A nanobody against an ApeI dehydratase-like protein

The nanobody in this study covers a patch of an ApeI dehydratase-like domain-containing protein from Pseudoalteromonas luteoviolacea. The patch joins an extended loop near the N-terminus, a short run of strand, and the end of a helix with the loop that follows it. Charged side chains lie there among aromatic and aliphatic ones. All structures and outcomes here are computed, with each effect inferred by comparing predicted interfaces rather than by measurement.

Target sequence: MNKEIKIPESQVVTENQQEVVLQLSITADVMYFQGHFPNAPVLPGVVLLDWAVQFAQRYFPFFSAHVMEVQALKFQKVIHPNSQVILNLNKSGDNKVVFRYHSCEGLHGAGRLLF

Starting nanobody: QVQLVESGGGLVQAGGSLRLSCAASGITSRIDLMAWYRQDPGKQRALVARINREGITFYDDSVKGRFTISRDNAKNTVHLQMNSLKPEDTAVYYCNAFTFRVNQDYWGQGTQVTVSS

Here is the predicted structure of the unmutated complex.
């Protein structure tokens, strides 16, 4: 089985019990750019949600391993291959993580995860 | 073939110290997180300490100030210095390595730590 690149390389800018800030290097070889739109590849918004969930689960070991609800989900500026994007994850209360993806181009996506 | 080999467990009196070590081999992807978990009889594995590639650490509240995690990125090794040990620290301790790139956990077989009063 070929090991495909599912999650971008990340560098931790900040990490504590309340906040994680990651700089993501979203390269063209991330598997979600491969597909039906070779002339204008963009990262699907649902992929940003999936990545936020996986990072949150690893950086905030909470009561549940499963996301029960996603709130206030928003996607704005698309992410192109070979982009540098900041992901902020902020713990809110006992079971919430707020995520935001942003870059010099603006907001790419945001939402709230309830565990 | 992937191997995580733990060492340093054993029997110690309360107030004593142990140092756990783990060496990971056969992992071709960059290891993002290394960690120690422990499992009490009849319970699920629980995170004790975690360290990222940059050396930033997380500790469970029950071990803060007593345990120190460290890693050597060149050797893919992780250590847990356990000081001021208490009987409630008695558990099987498991080494863990995780890679985001392929979303893969790797586990050691566990090493027993027993703290007698």
């Amino acid at each position: 089985m070929n090991k495909e690149i599912k999650i971008p390389e990340s560098q931790v800018v900040t990490e504590n019990q309340q906040e994680v800030v990651l700089q993501l290097s979203i390269t063209a070889d991330v598997m979600y750019f491969q597909g039906h739109f070779p002339n204008a590849p963009v990262l699907p918004g649902v992929v940003l949600l999936d990545w936020a969930v996986q990072f949150a689960q690893r950086y905030f070991p909470f009561f549940s391993a499963h996301v029960m609800e996603v709130q206030a989900l928003k996607f704005q500026k698309v992410i192109h291959p070979n982009s540098q994007v900041i992901l902020n994850l902020n713990k809110s209360g006992d079971n919430k993580v707020v995520f935001r993806y942003h870059s010099c181009e603006g907001l790419h996506g945001a939402g709230r995860l309830l565990f | 073939q992937v191997q995580l080999v733990e060492s340093g467990g054993g029997l110690v009196q309360a107030g004593g110290s142990l140092r756990l070590s783990c060496a990971a081999s056969g992992i071709t992807s960059r290891i993002d997180l290394m960690a120690w978990y422990r499992q009490d009889p009849g319970k699920q594995r629980a995170l004790v300490a975690r360290i990222n590639r940059e050396g930033i650490t997380f500790y469970d509240d029950s071990v803060k100030g007593r345990f120190t995690i460290s890693r050597d990125n060149a050797k893919n090794t992780v250590h847990l210095q356990m000081n001021s040990l208490k009987p409630e620290d008695t558990a099987v301790y498991y080494c863990n390595a995780f890679t985001f790139r392929v979303n893969q956990d790797y586990w050691g077989q566990g090493t027993q730590v027993t703290v007698s009063s």

Residues are numbered sequentially along each chain, not by an antibody scheme. At the outset, the binder's CDR2 lies against target V12, E15 and the end of the helix, while CDR3 spans the helix and the N-terminal loop. Each round edits the parent sequence, meaning the best design so far, and is compared with it.

The first round changes F to Y at position 98, in CDR3, where the phenylalanine packs against target R58. The variant is predicted to bind more weakly and is set aside. The tyrosine still lies against R58, so the contacts do not explain the loss, though its hydroxyl may be costly to accommodate without a new hydrogen bond.

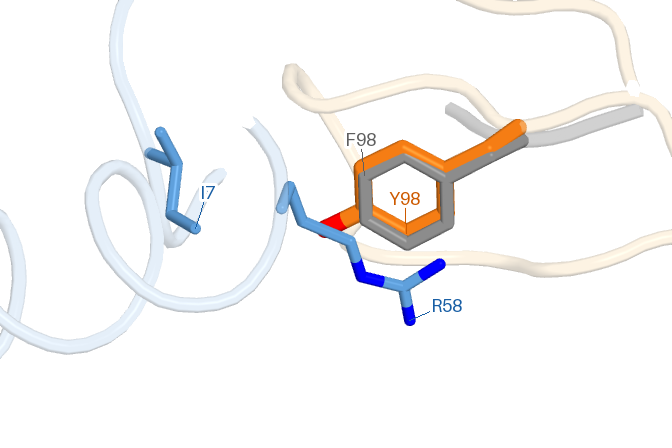
F to Y at position 98 beside target I7 and R58, with the old side chain in gray, the new one in orange and target residues in blue. In every panel, a dashed line is a polar contact in that particular model; the description keeps to bonds found in a majority of the models.

Round two changes R to K at position 50, in CDR2. This arginine forms a salt bridge with target E15, hydrogen bonds to the backbone of target R58 and packs on target Y59. The edit is computed to be strongly unfavorable, and the model finds no reliable placement for the binder. Lysine keeps the charge, but probably lacks the reach and the spread of hydrogen bond donors that let arginine hold both strand and helix.

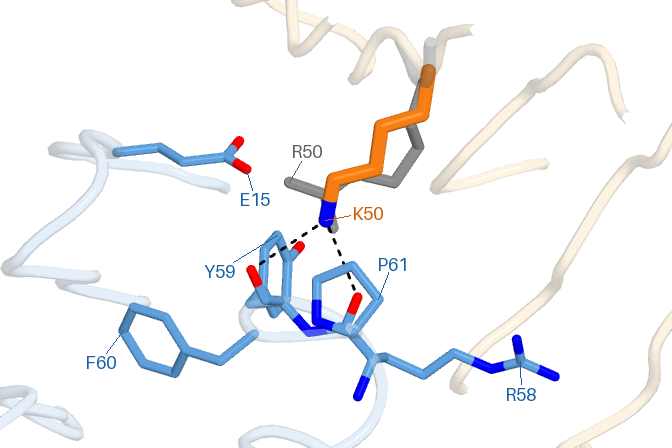
R to K at position 50, with target E15, R58, Y59, F60 and P61.

In round three the edit is I to T at position 56, a CDR2 residue resting on target V12 and E15. Predicted binding is essentially unchanged, and the parent sequence stays. Threonine, smaller but similarly branched, keeps only the E15 contact. Binder R101 gains a backbone hydrogen bond with target I7 and binder N103 packs on I7, but binder D32 comes close to the like-charged target E9. These changes may offset one another.

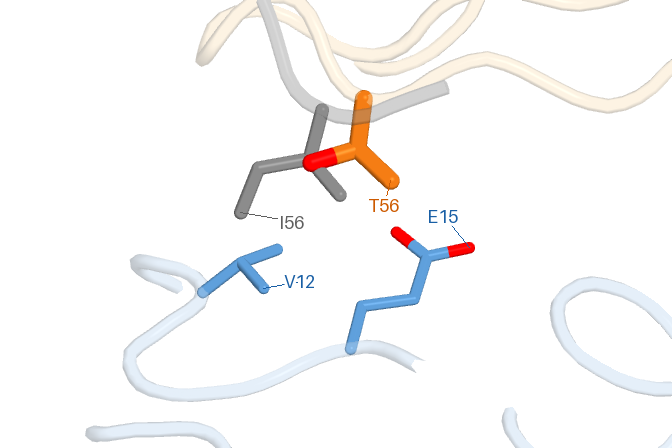
I to T at position 56, with target V12 and E15.

Round four pairs L to N at position 33 with R to S at position 50. The CDR1 leucine only grazes target R58 and Y59, while the arginine links E15 to the helix. Much weaker binding is predicted, with no dependable pose. Serine is too short to replace the arginine's bonds, which could be reason enough, but the two effects cannot be separated.

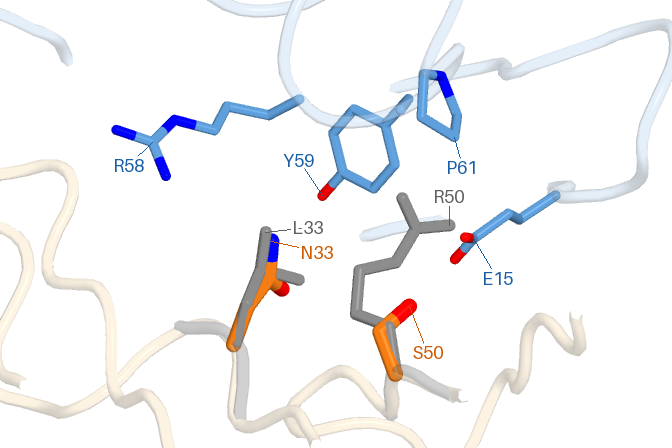
L to N at position 33 and R to S at position 50, overlaid on the parent's pose, with target E15, R58, Y59 and P61.

Round five tries E to Y at position 54, in CDR2, where the glutamate brushes target Q11 and V12. This variant is predicted to bind far more weakly, and its position on the target is uncertain. So light a contact gives little explanation for so large an effect.

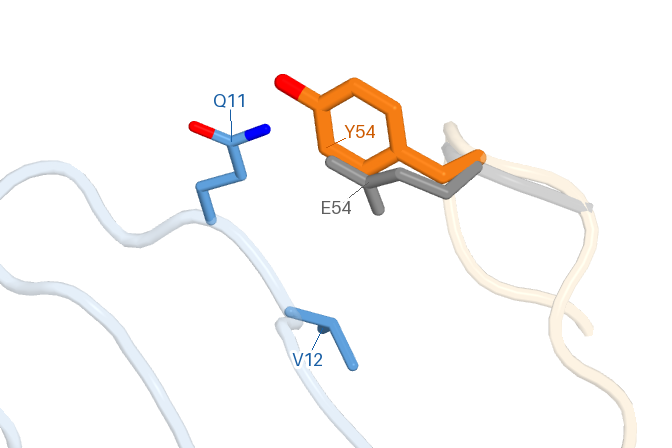
E to Y at position 54, overlaid on the parent's pose, with target Q11 and V12.

Round six replaces the same lightly touching glutamate, with E to M at position 54. The result is computed to be highly unfavorable, again without a trustworthy pose. A ring and a flexible chain fare alike, which suggests that the glutamate's charge or polarity matters, perhaps in supporting the CDR2 loop.

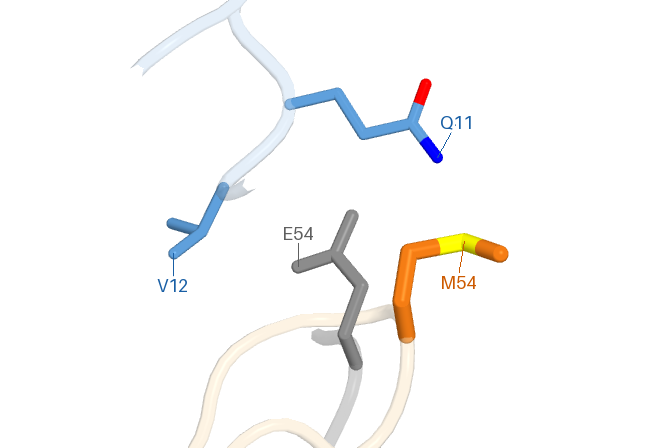
E to M at position 54, with target Q11 and V12.

Round seven changes L to F at position 33, the CDR1 site just within reach of target R58 and Y59. The variant is predicted to bind more tightly and becomes the parent sequence. Phenylalanine packs on Y59, probably filling space that leucine left open. Binder R101 and N103 also gain contacts with target I7, but these appeared in round three without net benefit, so the aromatic packing is the likelier cause.

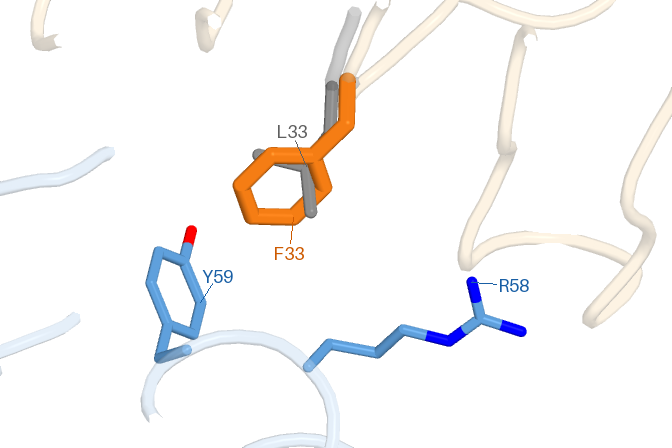
L to F at position 33, with target R58 and Y59.

Round eight combines Y to E at position 59 with V to I at position 102. The binder's tyrosine, in CDR2, has no lasting contact with the target, and the CDR3 valine packs on target K3. The pair is computed to be favorable, and both edits are carried forward. The glutamate likewise makes no steady contact, the isoleucine stays on K3, and binder R30 picks up a hydrogen bond to the backbone of target S10. Isoleucine may cover more of the lysine's hydrocarbon stem, but neither edit can be credited alone.

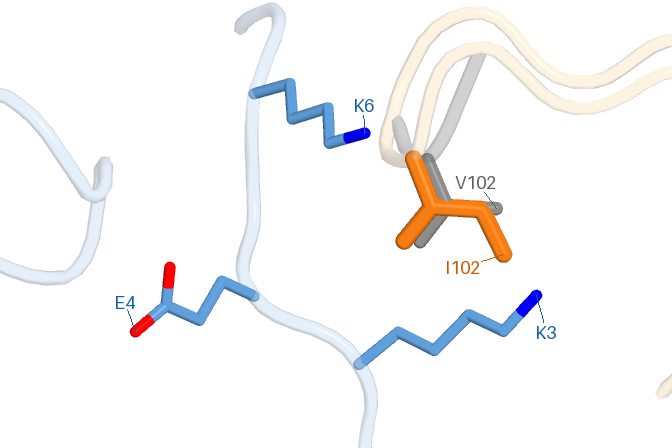
V to I at position 102, with target K3, E4 and K6.

Round nine makes the edit F to A at position 58, where the CDR2 ring lies on target P61. Much tighter binding is predicted, and this variant becomes the parent sequence. Alanine still touches P61, while binder framework residues L47 and D60 now pack on target F62. Binder R50 adds a hydrogen bond to the backbone of target Y59, although binder R101 loses a salt bridge with target D29. The large ring seems to have acted as a spacer, keeping its neighbors from settling onto the target.

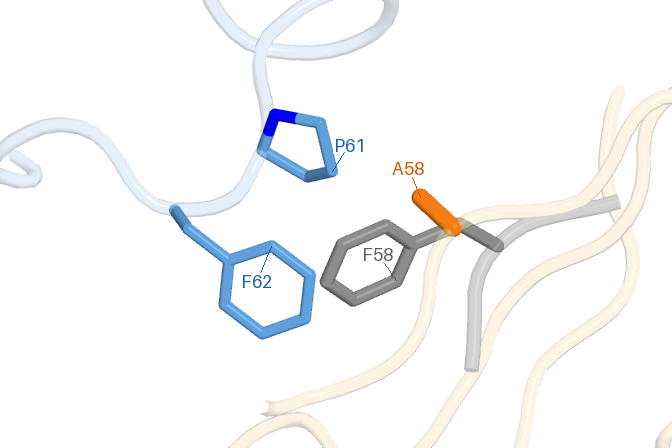
F to A at position 58, with target P61 and F62.

Round ten changes F to Y at position 100, a CDR3 residue nestled among target I7, F55, R58 and Y59. The edit is computed to be unfavorable and is not kept. Tyrosine no longer packs on Y59, and it forms a backbone hydrogen bond with I7 while binder R101 loses its own. The hydroxyl probably fits poorly in this largely nonpolar pocket and nudges the loop.

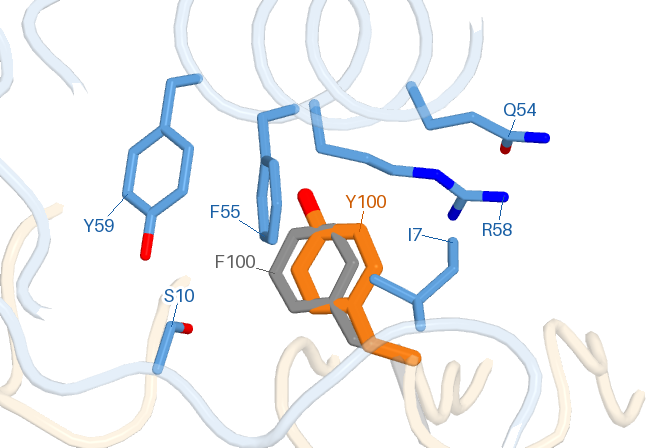
F to Y at position 100, with target I7, S10, Q54, F55, R58 and Y59.

In round eleven the edit is F to G at position 98, removing the ring that lies against target R58. The variant is predicted to bind much more weakly, and no convincing pose emerges. Glycine offers the arginine no surface and may also loosen CDR3. Together with the tyrosine result, this suggests that the site suits an unsubstituted aromatic ring.

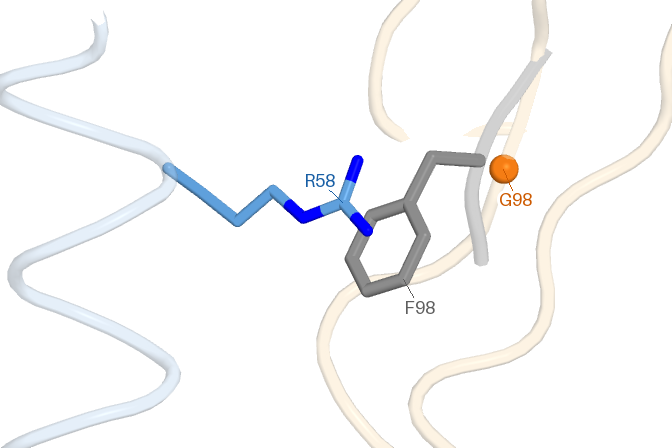
F to G at position 98, overlaid on the parent's pose, with target R58.

Round twelve joins R to W at position 50 with R to Y at position 53, both in CDR2. The first arginine now bonds to target E15 and the backbone of R58 and Y59, while the second has no persistent target contact. The combination is computed to be very unfavorable, leaving the binder without a reliable placement. Tryptophan cannot form the salt bridge, a plausible cause, though the edit at 53 may contribute.

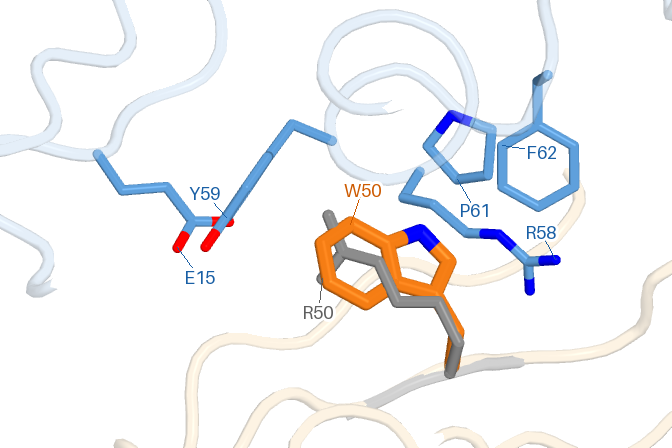
R to W at position 50, overlaid on the parent's pose, with target E15, R58, Y59, P61 and F62.

Round thirteen tests R to W at position 101. This CDR3 arginine packs on target I5, pairs its backbone with those of K6 and I7, and forms a salt bridge with E9. Predicted binding is far weaker. Tryptophan only skims K6 and I7, losing the backbone bonds as well as the salt bridge. The arginine side chain appears to help hold the two main chains together.

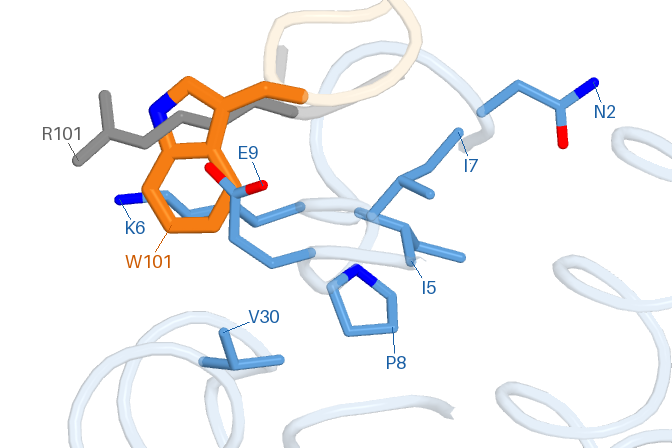
R to W at position 101, with target N2, I5, K6, I7, P8, E9 and V30.

Round fourteen changes N to R at position 103, where the CDR3 asparagine rests against target K6 and I7. The edit is computed to be strongly unfavorable. The arginine forms a salt bridge with target D50, but the binder shifts, and its R101 loses both the packing on I5 and the backbone bond with K6. The new ion pair seems to come at the expense of a more valuable fit along the N-terminal loop.

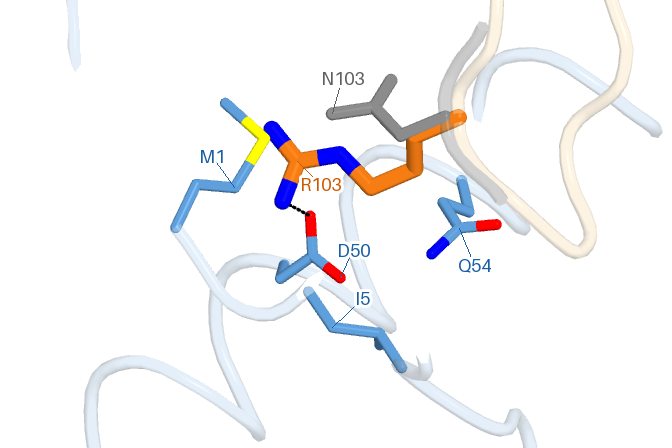
N to R at position 103, with the parent overlaid on the variant's pose and target M1, I5, D50 and Q54 drawn.

Round fifteen combines R to K at position 50 with I to L at position 56. Both old residues meet target E15, and the arginine also bonds to the helix backbone. The variant is predicted to bind far more weakly. It adopts a different pose, with lysine on target P61 and bonded to the backbone of F62, and leucine against target Q17, F60 and P61. Neither holds E15. Lysine alone was very unfavorable in an earlier parent, so little can be concluded about leucine.

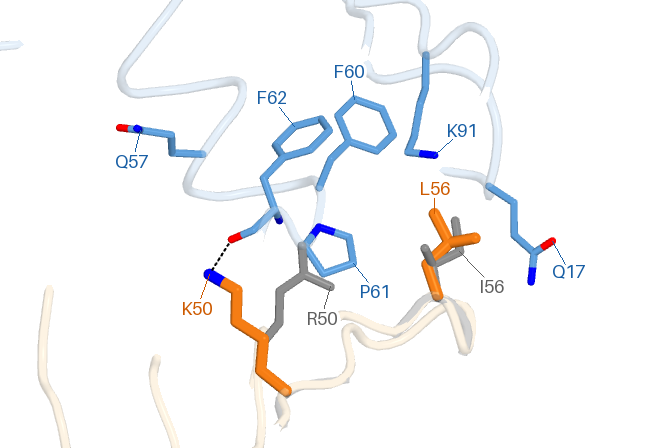
R to K at position 50 and I to L at position 56, with the parent overlaid on the variant's pose and target Q17, Q57, F60, P61, F62 and K91 drawn.

Round sixteen changes I to M at position 56, where isoleucine packs on target E15. Much weaker binding is predicted. Methionine also packs on E15, so the contacts leave the drop unexplained. Since threonine was tolerated in an earlier parent, the site may prefer a compact side chain that branches near the backbone.

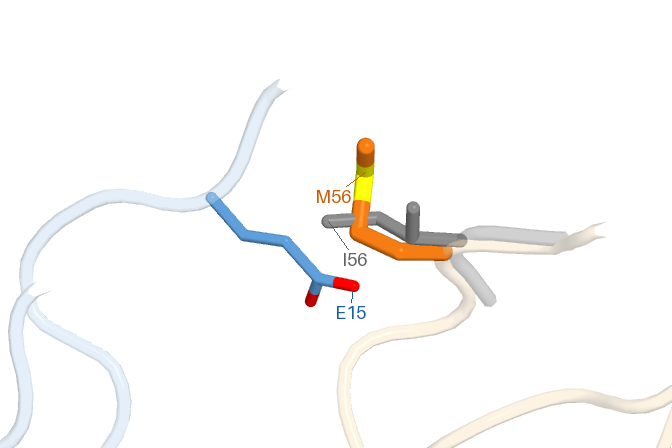
I to M at position 56, with target E15.

The best design is the one from round nine, carrying L to F at position 33, F to A at 58, Y to E at 59 and V to I at 102. It is predicted to bind much more tightly than the starting nanobody, with a confidently modelled interface.

Final nanobody: QVQLVESGGGLVQAGGSLRLSCAASGITSRIDFMAWYRQDPGKQRALVARINREGITAEDDSVKGRFTISRDNAKNTVHLQMNSLKPEDTAVYYCNAFTFRINQDYWGQGTQVTVSS

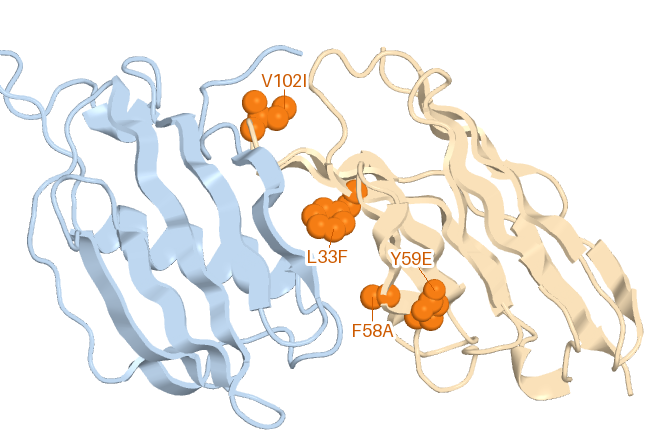
The final complex, with the target in pale blue, the binder in pale orange and side chains that differ from the start as orange spheres.

Against this target, the predictions favor two arginine anchors on the binder. R50 ties target E15 to the backbone at the end of the helix, and R101 meets target E9 while pairing with the backbone of the N-terminal loop. Between them, phenylalanines at binder positions 33, 98 and 100 suit the surface around target R58 and Y59, with binder D105 supplying a countercharge for R58. A small residue at binder position 58 lets the framework reach target F62. Glutamate is favored at binder position 54, isoleucine or threonine at 56, and asparagine at 103. Glutamate at 59 and isoleucine at 102 are supported only as a pair.

The predictions argue against replacing either anchor, even with lysine at 50, and against adding hydroxyls to the rings at 98 and 100 or removing the ring at 98. They also disfavor tyrosine or methionine at 54, methionine at 56, a bulky ring at 58, and an arginine at 103 that gains a salt bridge while disturbing the backbone pairing beside it.